# Reading a minibinder interface with a YcgL domain-containing protein

The target is a bacterial YcgL domain-containing protein.

Target sequence: MSQIYYLIRSRADGRYLVAHPQIATEATKKDGYLLMFREDFDALSYLNTHGADVAEQFAVESVAGSQVKSLLQRWGFVGVGIVQDPLLPKVDFLTHF

Starting minibinder sequence: SSPWEERRELREYLRRRFKRYYYALKNLFKGYPELVREAERIYRRLEEADVGDEEFPALYEEKYAEWRELLVRYRELEAAR

Predicted structure:
Amino acid sequence: MSQIYYLIRSRADGRYLVAHPQIATEATKKDGYLLMFREDFDALSYLNTHGADVAEQFAVESVAGSQVKSLLQRWGFVGVGIVQDPLLPKVDFLTHF
Amino acid sequence: SSPWEERRELREYLRRRFKRYYYALKNLFKGYPELVREAERIYRRLEEADVGDEEFPALYEEKYAEWRELLVRYRELEAAR
């Protein structure tokens, strides 16, 4: 069974929301890590927490786990930032998926 | 830790997640009063449920699925606007 992940995408320009590690160097700040969630409600909760008044400008989009690598390559993301527990402020950064 | 403590901790964790999702849904649905009312009714059914800790995760999943149905309706309304 293919696992589904969830992404946050701007309705205005079609770009995906990215995250940057706290220790990221300036060399990595342009391309960021693709923010990824295991459940759609986790993505919605993230939007409500970090920008409730602008949340409607974004949409939650599903993606098959098997398609994530090609998406990273097409968009030039450094890797993924996975939110494993929506109640914790921790993002797991992975440079390959 | 004991098995009953683990079940209680899971229940409290799921309650906290459900509450956080509820606030996210209220904000998302604010232009559709009927969806807000349905989301709140579903929230109350889980919050006020008189079920044991072992049964709570199944009820959580049921109410979670009901909220997902509201998301489908929301997306349909937005697409028609």
């Amino acid at each position: 069974m293919s696992q589904i992940y969830y992404l946050i995408r701007s309705r205005a320009d079609g770009r995906y929301l990215v995250a940057h590690p706290q220790i990221a160097t300036e060399a990595t700040k342009k391309d960021g890590y693709l923010l990824m969630f295991r459940e759609d409600f986790d993505a919605l909760s993230y939007l409500n927490t970090h920008g409730a008044d602008v949340a409607e400008q974004f949409a939650v989009e599903s993606v098959a786990g098997s398609q994530v690598k090609s998406l990273l390559q097409r968009w030039g993301f450094v890797g993924v930032g996975i939110v494993q527990d929506p109640l914790l402020p921790k993002v797991d950064f992975l440079t390959h998926f | 830790s004991s098995p009953w403590e683990e079940r209680r901790e899971l229940r409290e964790y799921l309650r906290r997640r459900f509450k956080r999702y509820y606030y996210a849904l209220k904000n998302l649905f604010k232009g559709y009063p009927e969806l807000v009312r349905e989301a709140e009714r579903i929230y109350r059914r889980l919050e006020e449920a008189d079920v044991g800790d072992e049964e709570f995760p199944a009820l959580y999943e049921e109410k979670y699925a009901e909220w997902r149905e509201l998301l489908v309706r929301y997306r349909e309304l937005e697409a028609a606007r």

Every structure here is predicted, and every change in binding is computed from those structures rather than measured.

## The middle of helix 1 and the face of helix 3

Would R20M tighten or loosen the grip on the target? It is predicted to tighten it greatly. In the starting design, Arg20 on the binder's helix 1 hydrogen-bonds to the target's Ser45 and Thr49 and to the backbone of Pro86. Methionine gives up those bonds and rests against Ser45, Pro86 and Leu87, suggesting that this partly greasy patch prefers a flexible nonpolar chain to a charge. The binder's Arg68 and Arg75 also gain salt bridges to the target's Glu39 and Asp40, respectively. This design becomes the baseline, on which further mutations are made.

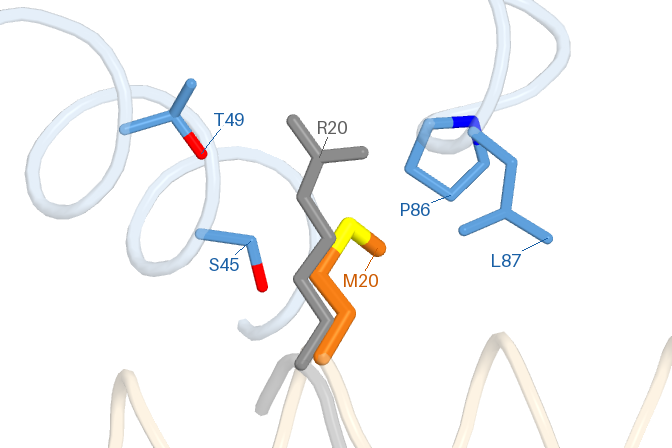
R20M beside target Ser45, Thr49, Pro86 and Leu87, with the old side chain gray, the new one orange and the target's residues blue. These views use one predicted model apiece and draw its polar contacts as dashes; some don't hold up in repeat predictions, and the text doesn't count them.

How does R68Y fare against this baseline? It fares far worse in the prediction. Arg68, on the binder's helix 3, pairs with the target's Glu39 and Asp40 and leans on Phe41. With tyrosine there, the binder cannot be placed reliably, so its new contacts are unknown. Losing positive charge beside the acidic residues is a plausible cause.

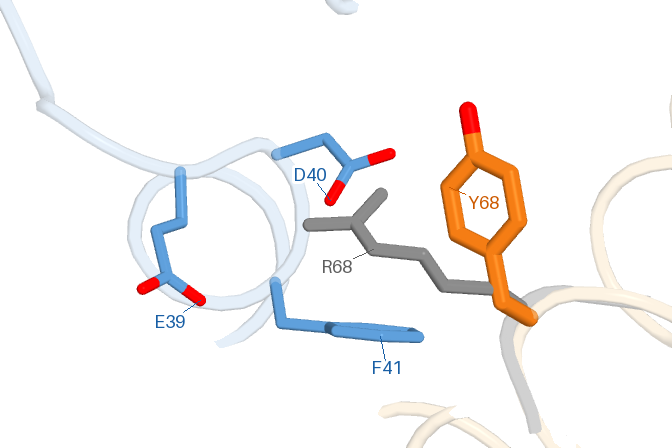
R68Y laid onto the earlier design's pose, with target Glu39, Asp40 and Phe41.

Does the A24H design bind less or more avidly than the baseline? Much less avidly, the model predicts. Ala24, on the binder's helix 1, fits against the target's Leu44, Ser45 and Asn48. The histidine design yields no trustworthy arrangement of the complex, but a ring probably needs more room than the methyl group it replaces. Alanine stays.

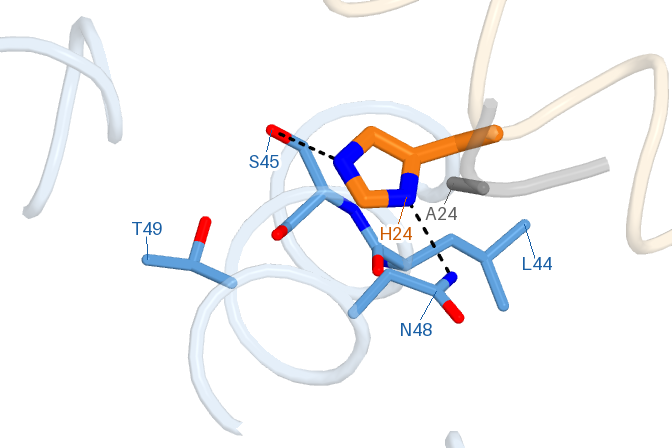
A24H with target Leu44, Ser45, Asn48 and Thr49.

Does the R17K design retain less affinity than the baseline? No, it is predicted to hold more. Arg17 on the binder's helix 1 lies against the target's Pro86 and Leu87. Lysine keeps that packing and adds a salt bridge to target Glu39, while the binder's Arg68 lets go of Glu39 and Phe41. Since the charge is unchanged, the gain may come from how the shorter side chain positions it. The baseline is now R17K/R20M.

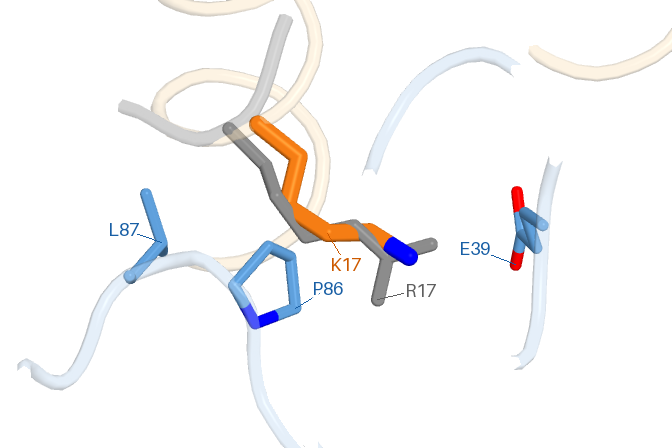
R17K with target Glu39, Pro86 and Leu87.

Would R68I strengthen or weaken the hold? The computed hold weakens sharply. The binder's Arg68 now forms its salt bridge with target Asp40, an interaction that short, branched, uncharged isoleucine cannot supply. No dependable pose emerges, so we can only infer that this baseline needs the charge on helix 3.

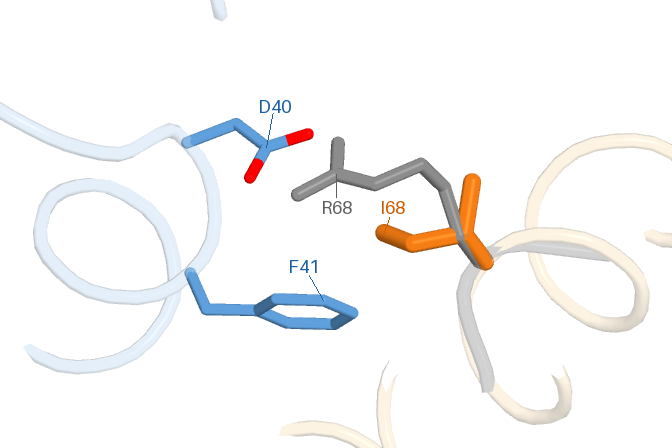
R68I laid onto the earlier design's pose, with target Asp40 and Phe41.

How does A24I compare with the baseline? It is predicted to fare far worse. The binder's Ala24 still nestles among target Leu44, Ser45 and Asn48, and isoleucine leaves the binding geometry uncertain. A polar ring and a nonpolar branch have both done badly here, which points to size as the likely problem.

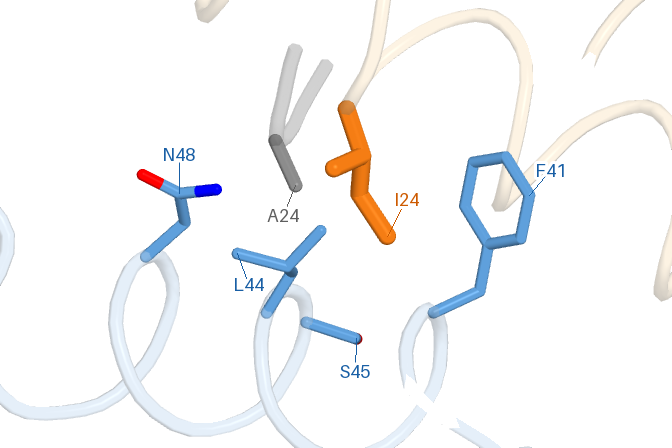
A24I with target Phe41, Leu44, Ser45 and Asn48.

With Lys17 in the binder, does R68Y bind less or more avidly than the baseline? Far less avidly, by prediction. This time there are contacts to read: tyrosine lies against the target's Asp40 and Phe41, but the salt bridge to Asp40 is gone. Farther off, binder Tyr13 loses its hold on target Asp85 and Leu87. A new salt bridge from binder Arg16 to target Asp85 and a hydrogen bond from binder Tyr21 to target Glu39 apparently do not compensate, and Arg68 stays.

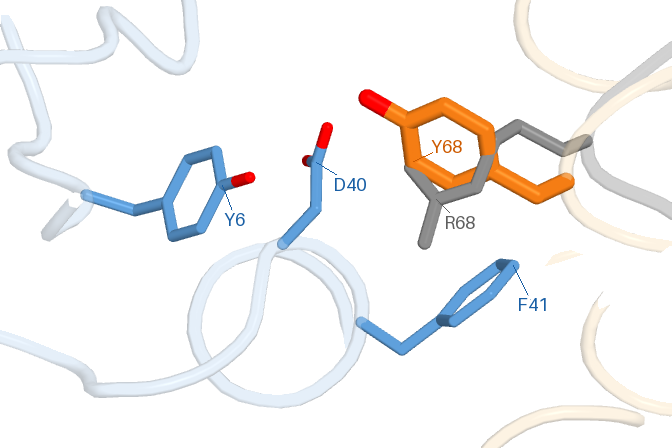
R68Y with target Tyr6, Asp40 and Phe41.

## Around the target's Asn48 and Glu39

Does Y23F leave the binder with less affinity? No, the predicted affinity is about the same. Tyr23 on the binder's helix 1 only grazes the target's Asn48, and phenylalanine does likewise. The hydroxyl seems to contribute little, and the baseline is unchanged.

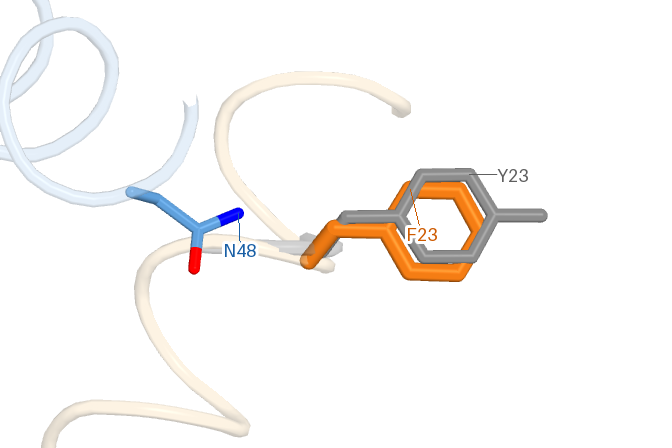
Y23F with target Asn48.

Would the same exchange on helix 3, Y64F, tighten or loosen the grip? It loosens the modelled grip. The binder's Tyr64 hydrogen-bonds to target Glu39 and sits against Phe41. Phenylalanine keeps the ring contact but has no hydroxyl to offer. Although binder Arg68 regains its contacts with Glu39 and Phe41, the result suggests that a polar link from position 64 matters. The mutation is dropped.

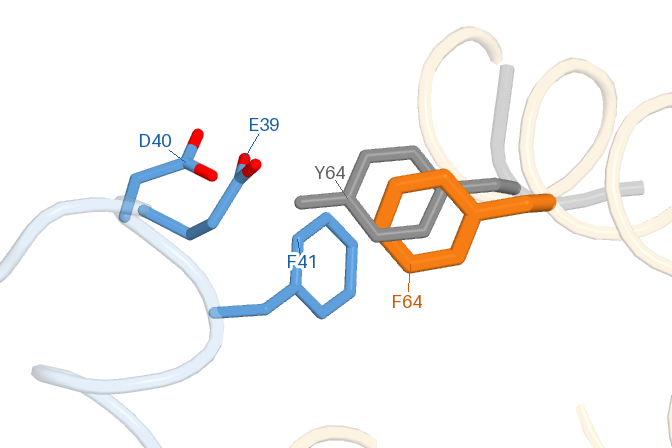
Y64F with target Glu39, Asp40 and Phe41.

How does K63H, just next door, fare against the baseline? About equally, in the computation. Neither lysine nor histidine at this binder position makes lasting contact with the target, which probably explains the indifference. Neighbors in a helix point in different directions and can play very different roles. Lys63 is kept.

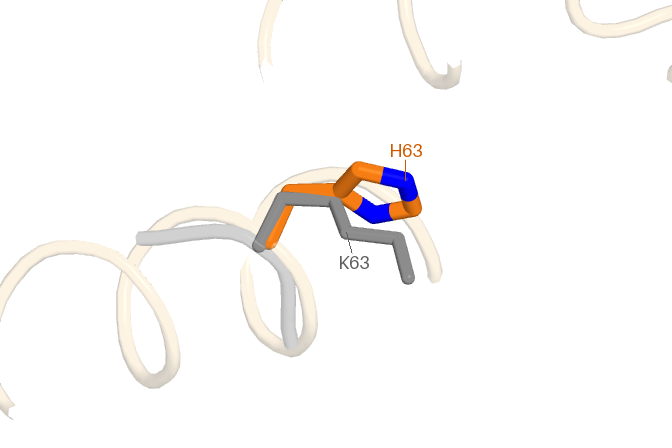
K63H, with no target residue close enough to be drawn.

## Along helix 1 and the target's loops

Does the Y13N design bind less or more avidly? It is expected to bind much less avidly than the baseline. The binder's Tyr13 hydrogen-bonds to target Asp85 and lies across Asp85 and Leu87, whereas the shorter asparagine finds no stable partner. Binder Arg16 also slips off target Leu87, and binder Lys17 off Pro86 and Leu87, so the tyrosine may brace this whole stretch against the loop. A new salt bridge between binder Lys30 and target Glu56 does not rescue the design.

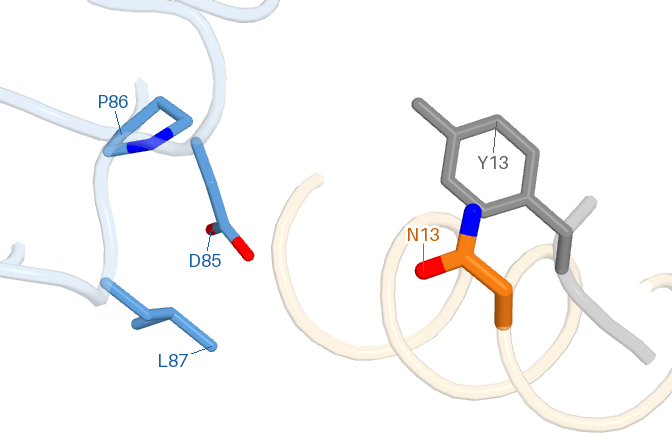
Y13N with target Asp85, Pro86 and Leu87.

Does N27E retain less affinity than the baseline? Yes, it is predicted to retain less. The binder's Asn27 brushes the target's Asn48, Ala52 and Ala55, and glutamate brushes only Asn48 and Ala52. Such faint contacts do not explain the loss, though a negative charge with no partner could be unwelcome here. Asn27 stays.

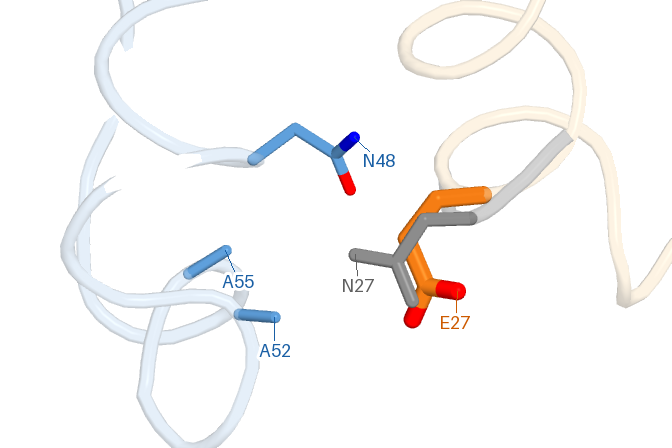
N27E with target Asn48, Ala52 and Ala55.

Would K19R tighten or loosen the hold? Likely neither, according to the model. Binder position 19 lies on helix 1, but neither side chain engages the target consistently, and the positive charge is preserved. The mutation is not carried forward.

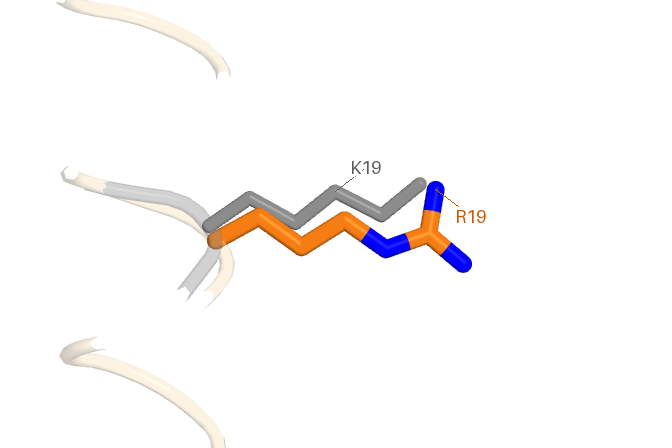
K19R, with no target residue near enough to be shown.

How does Y13K fare beside the baseline? Its predicted binding is far worse. Lysine could in principle pair with the target's Asp85, yet it settles on nothing. The tyrosine's hydrogen bond and packing vanish, and binder Lys17 again comes away from target Pro86 and Leu87. As neither an amide nor a positive charge substitutes for Tyr13, the loop seems to favor a broad ring with a hydroxyl at its tip.

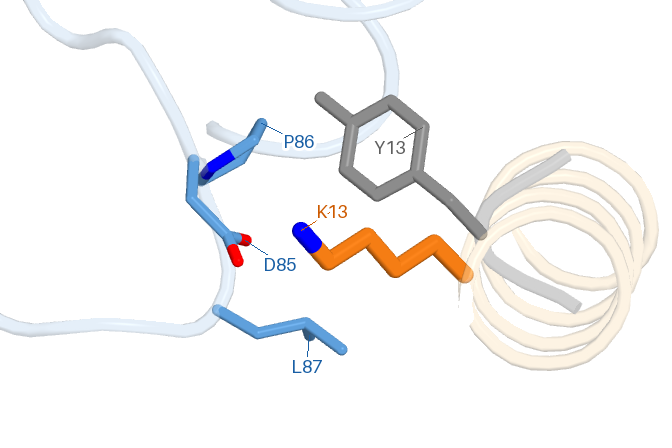
Y13K with target Asp85, Pro86 and Leu87.

## The target's Phe41 and its acidic neighbors

Does Y64R bind less or more avidly than the baseline? More avidly, the prediction says. On the binder's helix 3, arginine replaces tyrosine's hydrogen bond to target Glu39 with a salt bridge and still lies against Phe41. Elsewhere, binder Tyr21 gains a hydrogen bond to Glu39, while binder Asn27 and Arg68 settle against target Ala52 and Phe41, respectively. The order at position 64, phenylalanine below tyrosine below arginine, is consistent with increasingly favorable pairing with Glu39. The baseline becomes R17K/R20M/Y64R.

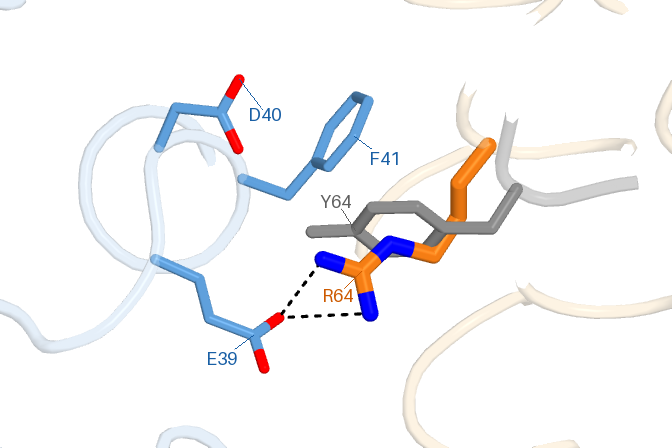
Y64R with target Glu39, Asp40 and Phe41.

On this baseline, does R68Y retain less affinity? No, its computed affinity is about the same. Tyrosine again trades the salt bridge to target Asp40 for packing against that residue, and it stays in touch with Phe41. Now, however, binder Arg75 picks up Asp40, and Arg64 supplies positive charge nearby, which may be why a previously costly mutation is tolerated. Binder Leu28 also gains contact with target Leu44, while binder Asn27 and Leu71 lose their packing against Ala52 and Phe41, respectively. With no clear gain, Arg68 remains.

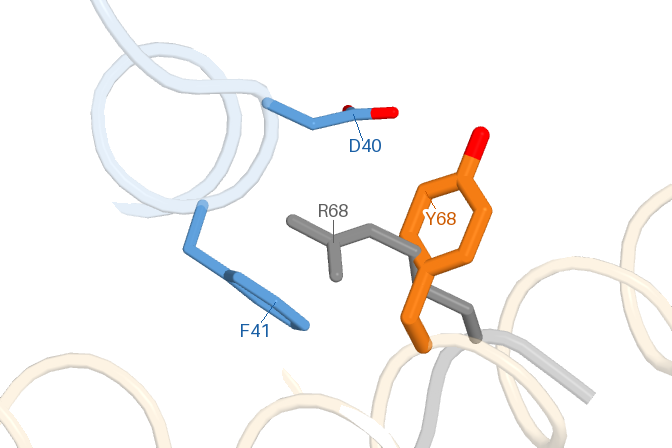
R68Y with target Asp40 and Phe41.

Would Y21N tighten or loosen the grip? It is predicted to loosen it. Tyr21 on the binder's helix 1 hydrogen-bonds to the target's Glu39 and Asp42 and presses against Phe41 and Asp42. Asparagine still touches Phe41 and bonds to target Ser45, but no longer reaches the acids. Binder Lys17 gains a salt bridge to Asp42, and binder Ala24 loses contact with Ser45. Tyrosine's longer reach and larger surface probably suit this site better, and it is retained.

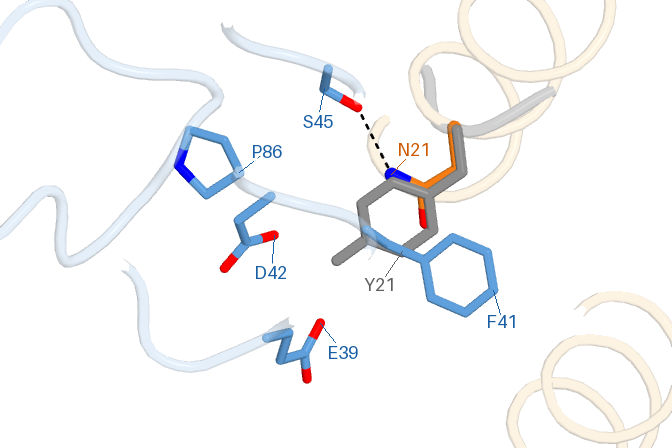
Y21N with target Glu39, Phe41, Asp42, Ser45 and Pro86.

## The interface as a whole

The best design of the series is R17K/R20M/Y64R, which is predicted to bind far better than the start and has a confidently modelled interface.

Its sequence: SSPWEERRELREYLRRKFKMYYYALKNLFKGYPELVREAERIYRRLEEADVGDEEFPALYEEKRAEWRELLVRYRELEAAR

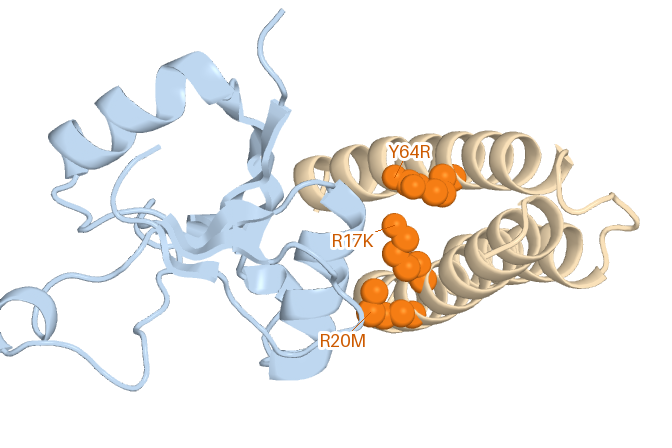
The whole final complex, with the target pale blue, the binder pale orange and the side chains that differ from the start as orange spheres.

What, then, does this target want from a binder? At its Asp85, Pro86 and Leu87 loop, the predictions favor packing from helix 1: tyrosine at binder position 13, methionine over arginine at 20, and the long chains of Arg16 and Lys17. Lysine is preferred at 17, although its salt bridge to target Glu39 does not appear in the final model. Against the target's Leu44, Ser45 and Asn48, they favor a small residue, alanine, at binder position 24.

The target's Phe41 is surrounded by the binder's Tyr21, Leu25, Arg64, Trp67, Arg68 and Leu71. Here the predictions favor side chains that both cover the ring and engage the acids beside it: Tyr21 for target Glu39 and Asp42, Arg64 for Glu39, and Arg68 for Asp40. Binder Glu78 also pairs with target Arg11, though no mutation tests that link.

The predictions disfavor bulk at binder position 24, asparagine or lysine at 13, asparagine at 21, glutamate at 27 and a purely nonpolar ring at 64. Replacing Arg68 is tolerated only in the design that also carries Arg64, so its value appears to depend on the surrounding charge. The mutations tried at binder positions 19, 23 and 63, which have little or no contact with the target, leave predicted binding about where it is.